Side-chain changes in a minibinder directed at a cyanobacterial DjlA domain protein

The target is a co-chaperone DjlA N-terminal domain-containing protein from Cyanophyceae. The site is a mostly helical stretch near the end of its sequence, with charged residues toward one end and a surface rich in alanine and leucine toward the other. The binder, a minibinder of 83 residues, lays its first helix along this stretch.

Target sequence: MSDIQQVVPASEFMKKNLGISSAPLEAYLNYGYALLAIAGADGEVSEAEFNWLLNHQRIVGAPEEAIEKYKTFEYKNADLEDLLSKITVDVSNWSKSRTLLYHAIQMARADDSYSLEEQQAVKKAAKLLKVEDDIALALNKLVDAEEALTALRKSLLRTEILA

Starting binder sequence: SPYRMLFETDEQFQTFAKYLLNLTEIAIIERRHAGDDSGEAKRKLAELEDIRTRIKAVSASEFDGRSSSLLMELRDRYLAVQQ

Structure prediction before any mutation:
Amino acid sequence: MSDIQQVVPASEFMKKNLGISSAPLEAYLNYGYALLAIAGADGEVSEAEFNWLLNHQRIVGAPEEAIEKYKTFEYKNADLEDLLSKITVDVSNWSKSRTLLYHAIQMARADDSYSLEEQQAVKKAAKLLKVEDDIALALNKLVDAEEALTALRKSLLRTEILA
Amino acid sequence: SPYRMLFETDEQFQTFAKYLLNLTEIAIIERRHAGDDSGEAKRKLAELEDIRTRIKAVSASEFDGRSSSLLMELRDRYLAVQQ
């Protein structure tokens, strides 16, 4: 593993959508570990959820060496508070707990966006992250709105979005 | 008809209504969480609550040019609150 304190530039997607320009390699690594710990808290992380994580972390700018580490991480015994302590970015007011919950909701939907277990997974993740129930509900509705927008875009363009 | 069909299908119409409903409900949650008791904040919250009620009514109605136009008016009201 490269120097975990090495600053890594964020992707253009991350800069545009979250206003984060860079983070230490350690933050990228532990963010993915935290997502795995949250998603796996009540069982195994599915192949679909894991593939979502790898793809998402690449899009936000995680180096391939972090991607490789996610593949062997032992998430069932992870110390979430320790992982959270190692997640920092160049934006001082950023809420890592709300951001992790938002991405955990998206990750949980990777198997089946219609999952009957979704509400339970969201409630458990919110408790682990100490996110208030009303904020957790708002984040779930944000993901619903984003999925609806994507569906509308695909419908109006009659295909996947071209460049 | 004096109204326009703004979507090709009922499914597109219902999907947009769901999108706007979720945005409206998020805005309600955020304003309640903020706890701002000013008259302006109370008016904006009341407007969002009315918008939410109207979206539910429009989405339950027949998909046509009238309901499409009403839904777009509700989008405009939402955008005005959130300026």

All structures and outcomes come from computation, not from experiment. Every change is made in the binder, and each round builds on and is compared with the best design so far.

Round 1. The change p.Leu6Tyr replaces a loop leucine that has no stable contact with the target. The Tyr6 form of the binder is predicted to grip the target more tightly, and it is carried forward. The tyrosine makes no stable contact either, so the contacts do not explain the gain.

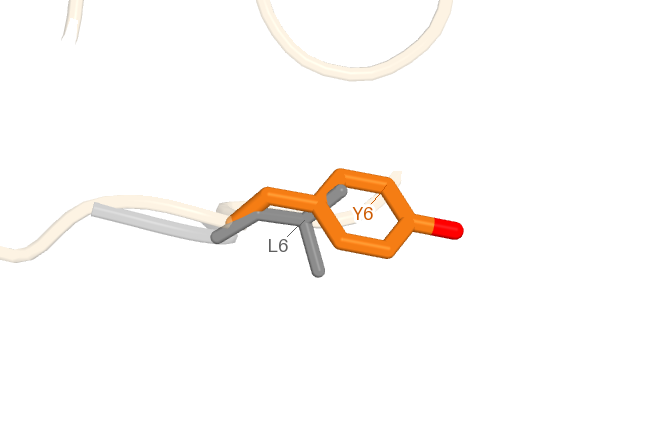
The site of p.Leu6Tyr, with the old side chain gray and the new one orange; target residues, blue in other close-ups, are too distant to be drawn. Here and below, any dashes link polar atoms that lie close in one sampled model; the text follows the consensus of the predictions, so the two can differ.

Round 2. The change p.Thr15Tyr falls in the first helix, where threonine rests against target Ala148 and Leu152. Predicted binding improves greatly, and the change is kept. Tyr15 lies against target Ala151 and Leu152, while binder Lys18 picks up target Ala148 and binder Leu23 eases away from target Ala145. The ring probably covers this nonpolar patch well, and it replaces a β-branched side chain, a shape that helices accommodate less readily.

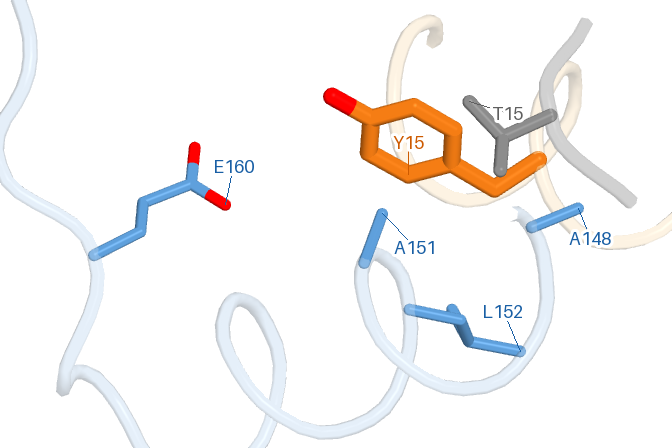
The change p.Thr15Tyr with target Ala148, Ala151, Leu152 and Glu160.

Round 3. The pair p.Glu30Leu/p.His33Arg lies farther along the helix. Glu30 has no lasting target contact, whereas His33 hydrogen-bonds to target Asp134 and sits against it and Ile135. Per the model, the pair probably enhances recognition of the target, and both changes are retained. Leu30 grazes target Ile135. Arg33 keeps the histidine's packing and forms salt bridges with target Glu132 and Asp134, although it approaches the like charge of target Arg98. Removing a negative charge and adding a positive one could each suit this acidic patch, and this round cannot separate them.

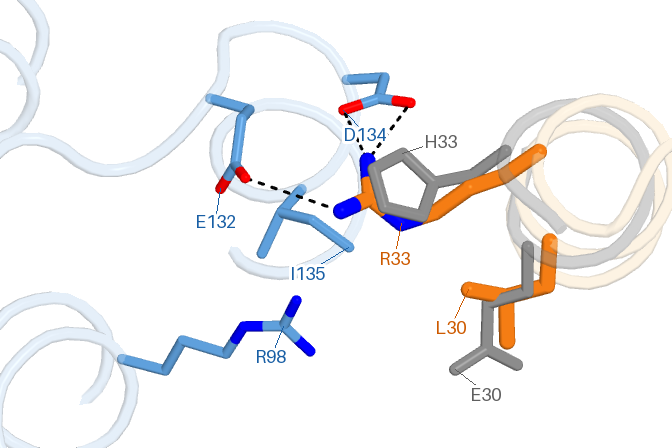
The pair p.Glu30Leu/p.His33Arg with target Arg98, Glu132, Asp134 and Ile135.

Round 4. The change p.Ile29Leu alters a residue nestled among target Asp134, Leu137, Ala138 and Lys141. If tested, it is expected to come out level with the best design so far, so Ile29 stays. Leucine gives up target Asp134 but keeps the other partners, which suggests that either isomer supplies enough nonpolar surface.

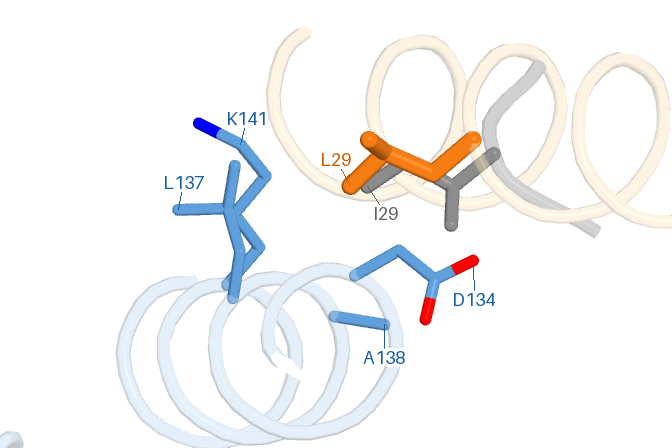
The change p.Ile29Leu with target Asp134, Leu137, Ala138 and Lys141.

Round 5. The change p.Leu23Asp puts an acid in place of a leucine that only brushes target Ala145. Introduced into the best design so far, it produces no net change in computed binding and is not adopted. Aspartate makes the same glancing contact, so the position appears peripheral to the interface.

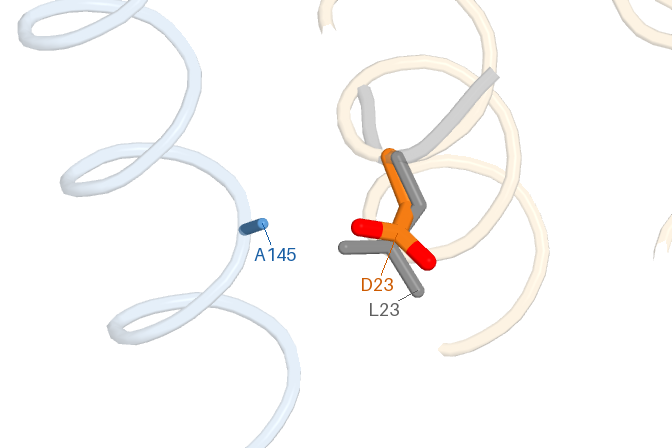
The change p.Leu23Asp beside target Ala145.

Round 6. The pair p.Gln12Tyr/p.Tyr15Asp alters neighbours on one helical face. Gln12 touches target Leu152 and Ser155, hydrogen-bonding to the serine, and Tyr15 covers target Ala151 and Leu152. This form is predicted to grip the target far less tightly and is set aside. Tyr12 meets target Leu152 and Leu156 without the hydrogen bond, and Asp15 faces the former tyrosine's partners. A carboxylate against nonpolar surface is probably costly, as the lost bond may be, but neither change is isolated.

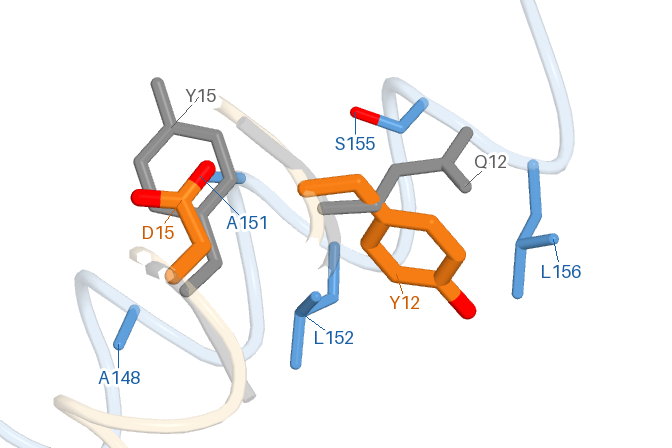
The pair p.Gln12Tyr/p.Tyr15Asp with target Ala148, Ala151, Leu152, Ser155 and Leu156.

Round 7. The change p.Ile26Pro replaces a residue seated against target Ala138, Lys141 and Leu142. Modelled binding deteriorates, and Ile26 is retained. Proline does not reach target Leu142, and binder Ile29 loses target Lys141, although binder Asn22 and Leu23 gain target Asp144 and Ala145, respectively. Proline lacks a backbone amide hydrogen, so it probably distorts the helix as well as covering less surface.

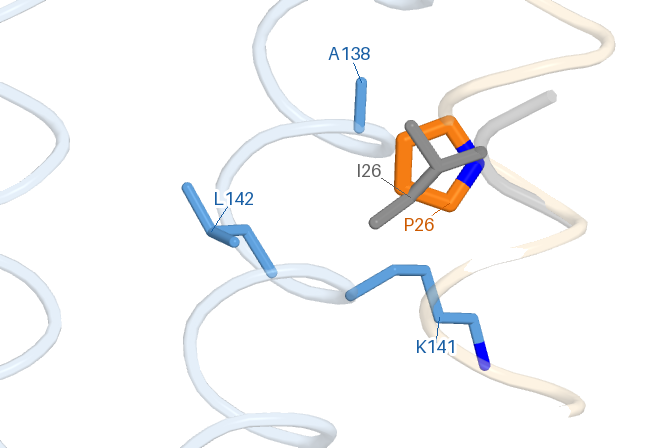
The change p.Ile26Pro with target Ala138, Lys141 and Leu142.

Round 8. The pair p.Tyr19Arg/p.Ile26Phe alters the middle of the interface, where Tyr19 lies on target Ala145 and Leu149, and Ile26 on target Ala138, Lys141 and Leu142. Per the model, it probably impairs recognition severely, and it is not kept. The variant cannot be placed reliably on the target, so its contacts are unknown. A charge on nonpolar surface, crowding by the phenyl ring, or both could be responsible.

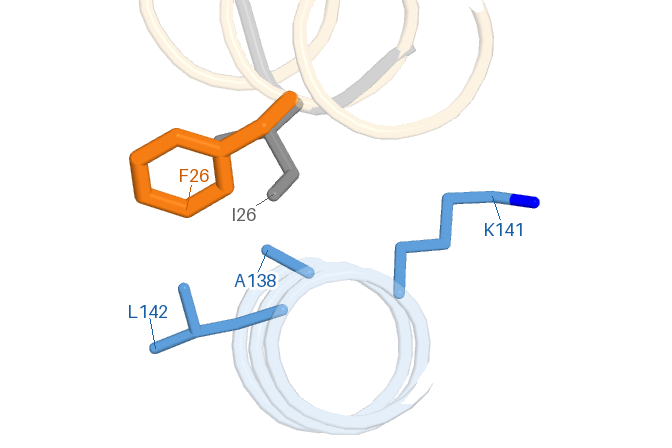
The change p.Ile26Phe, with the variant superimposed on the earlier design's pose, beside target Ala138, Lys141 and Leu142.

Round 9. The change p.Tyr15Ile substitutes an aliphatic side chain for the ring on target Ala151 and Leu152. It is expected to come out far behind the best design so far, which keeps Tyr15. Isoleucine touches target Ala148, Ala151 and Leu152, but binder Phe16 and Lys18 lose target Leu152 and Ala148, respectively. Like the original threonine, isoleucine is β-branched, and bulk so near the backbone may disturb how the helix sits.

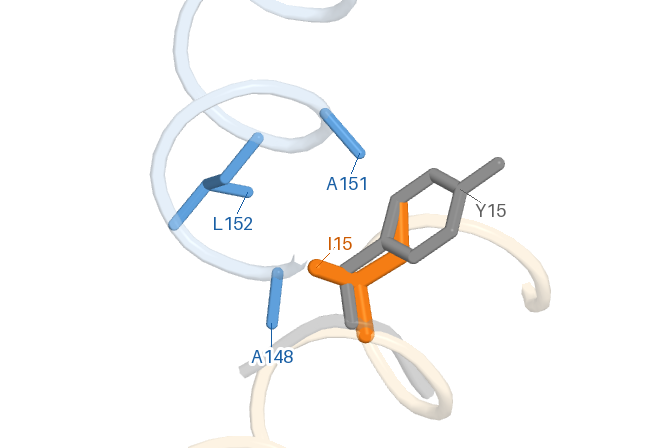
The change p.Tyr15Ile with target Ala148, Ala151 and Leu152.

Round 10. The change p.Lys18Asn shortens and neutralizes a side chain that leans on target Ala148. It produces no net change in predicted binding, and Lys18 remains. Asparagine reaches the same alanine, suggesting that this contact needs neither the length nor the charge of lysine.

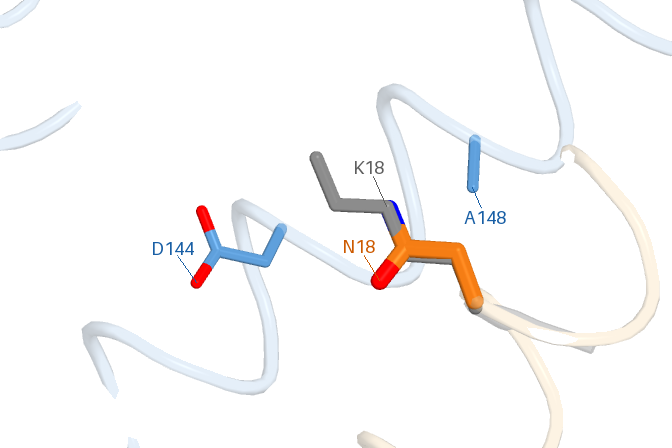
The change p.Lys18Asn with target Asp144 and Ala148.

Round 11. The change p.Arg33His restores the starting residue while leaving binder Leu30 in place. Arg33 pairs with target Glu132 and Asp134, touches target Ile135 and lies near target Arg98. Computed engagement of the target is comparable, and Arg33 stays. Histidine contacts target Glu132, Asp134 and Ile135 and hydrogen-bonds to the aspartate, while binder Glu8 gains a salt bridge with target Arg158. The arginine thus seems dispensable, and the gain in round 3 may owe more to p.Glu30Leu.

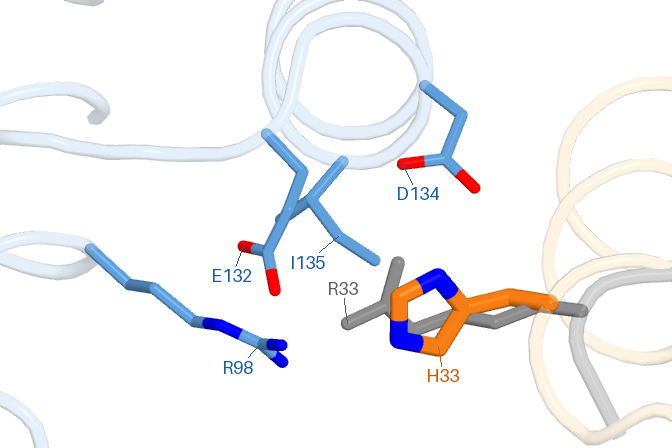
The change p.Arg33His with target Arg98, Glu132, Asp134 and Ile135.

Round 12. The change p.Tyr19Asn exchanges the ring on target Ala145 and Leu149 for a small amide. The Asn19 form is predicted to hold the target less tightly and is dropped. Asparagine hydrogen-bonds to the backbone of target Ala145, and binder Leu23 settles against that alanine, but position 19 no longer covers target Leu149. The new polar bond apparently does not repay the lost nonpolar packing.

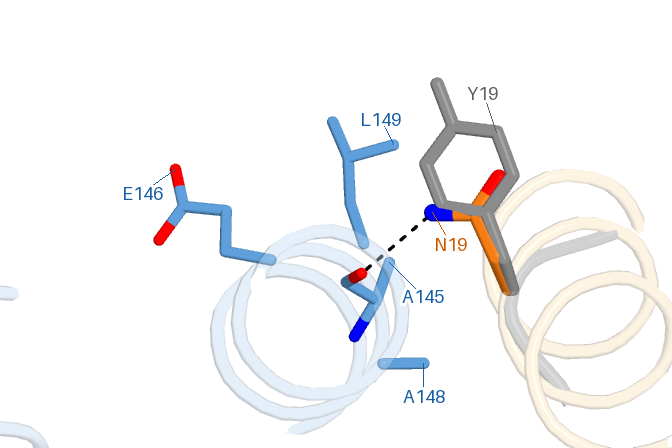
The change p.Tyr19Asn with target Ala145, Glu146, Ala148 and Leu149.

Round 13. The change p.Asn22Met lengthens a side chain that touches target Lys141 and Ala145. Predicted binding remains comparable, and Asn22 is kept. Methionine preserves these partners and adds target Asp144, whose charged side chain probably offers a nonpolar residue little benefit.

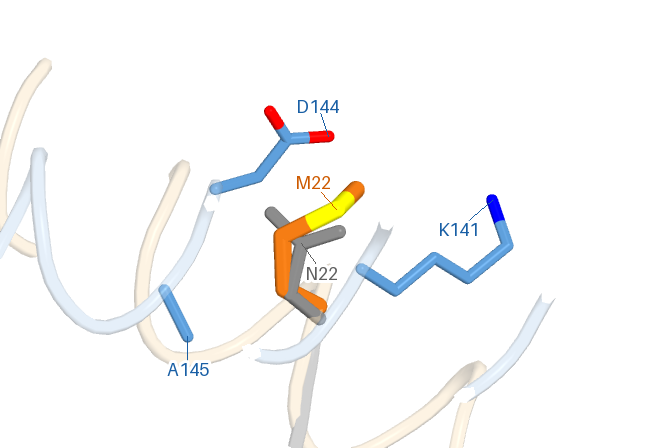
The change p.Asn22Met with target Lys141, Asp144 and Ala145.

Round 14. The change p.Tyr15Leu again replaces the ring on target Ala151 and Leu152. Per the model, it probably leaves recognition intact, and Tyr15 stays. Leucine touches target Ala148, Ala151 and Leu152, just as isoleucine does, yet binder Phe16 and Lys18 keep their contacts. Because leucine branches one carbon farther from the backbone, the comparison suggests that shape matters here more than aromaticity.

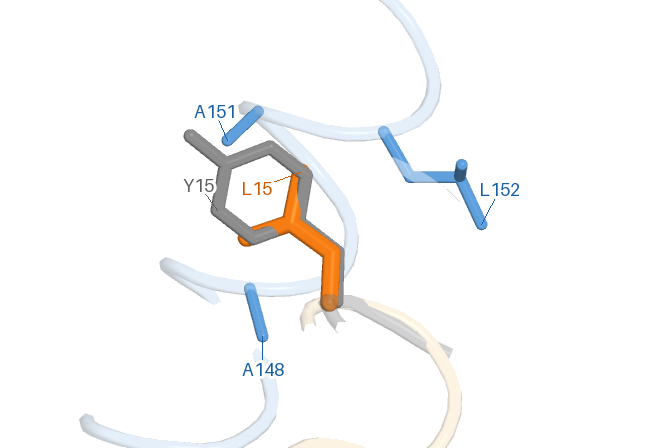
The change p.Tyr15Leu with target Ala148, Ala151 and Leu152.

Round 15. The change p.Tyr19Leu places an aliphatic residue where tyrosine meets target Ala145 and Leu149. It is expected to finish level with the best design so far and is not adopted. Leucine retains both partners, although binder Ile29 loses target Lys141. Set beside the asparagine variant, this suggests that nonpolar coverage of target Leu149 matters more than the ring or its hydroxyl.

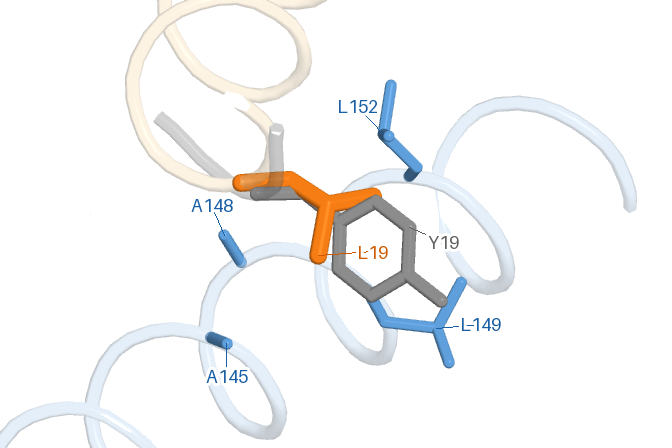
The change p.Tyr19Leu with target Ala145, Ala148, Leu149 and Leu152.

Round 16. The change p.Asn22Ser shortens the residue lying against target Lys141 and Ala145. It brings neither gain nor loss in computed binding, so Asn22 remains. Serine touches only the alanine; binder Ile29 also loses target Lys141, while binder Lys18 gains target Asp144. With methionine tolerated too, position 22 appears undemanding.

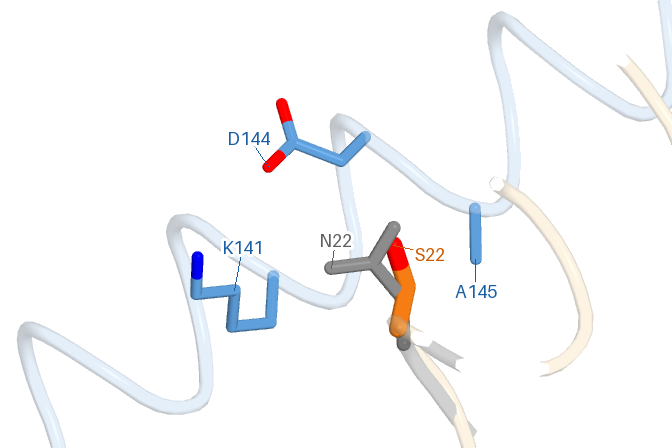
The change p.Asn22Ser with target Lys141, Asp144 and Ala145.

Round 17. The change p.Ser1Gly affects the binder's first residue, in a loop without persistent target contact. Modelled engagement is comparable to that of the best design so far, which keeps Ser1. Glycine likewise finds no steady partner, consistent with a terminus outside the interface.

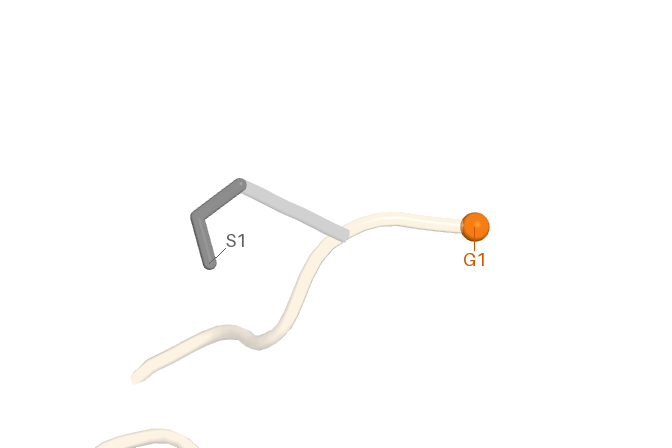
The site of p.Ser1Gly, with the old binder superimposed on the new pose and no target residue near enough to be drawn.

Round 18. The pair p.Tyr19Gly/p.Asn22Tyr moves a tyrosine one helical turn along. Tyr19 contacts target Ala145 and Leu149, and Asn22 contacts target Lys141 and Ala145. This form is predicted to grip the target far less tightly and is not kept. Gly19 merely skims target Ala148, Tyr22 lies on target Asp144 and Ala145, and binder Lys18 loses target Ala148. Glycine probably uncovers target Leu149 and loosens the helix, though a cost from Tyr22 cannot be excluded.

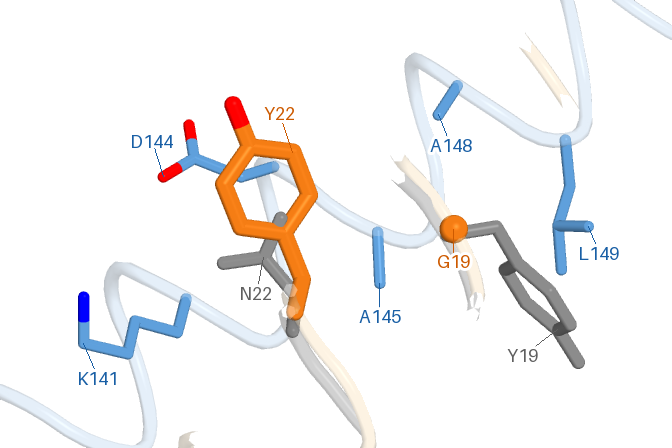
The pair p.Tyr19Gly/p.Asn22Tyr with target Lys141, Asp144, Ala145, Ala148 and Leu149.

The best design overall is that of round 3, which carries p.Leu6Tyr/p.Thr15Tyr/p.Glu30Leu/p.His33Arg. It is predicted to bind far better than the starting design, and its interface is modelled with confidence.

Final binder sequence: SPYRMYFETDEQFQYFAKYLLNLTEIAIILRRRAGDDSGEAKRKLAELEDIRTRIKAVSASEFDGRSSSLLMELRDRYLAVQQ

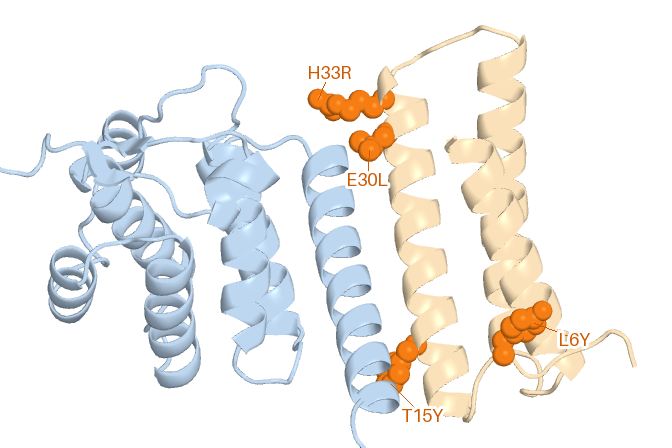
The whole final complex, with the target pale blue, the binder pale orange and the side chains that differ from the start as orange spheres.

For this target, the predictions favor an unbroken helix with a nonpolar face built on binder positions 15, 19 and 26. Position 15 does best with tyrosine or leucine over target Ala151 and Leu152, and position 19 with either residue over target Ala145 and Leu149. Isoleucine at 26 reaches target Leu142, and isoleucine or leucine serves at 29. At the acidic end of the site, the predictions favor leucine at 30 together with arginine or histidine at 33, and they prefer tyrosine at loop position 6 for no evident structural reason. Binder Gln12, Phe16 and Glu25, the last salt-bridged to target Lys141, also line the interface but are not varied individually. Positions 1, 18, 22 and 23 tolerate the single changes tried.

The predictions disfavor β-branched residues at binder position 15, a small polar residue at 19 and proline at 26. Charge at 15 or 19, glycine at 19, tyrosine at 12 or 22 and phenylalanine at 26 also warrant caution, although that evidence comes only from paired changes.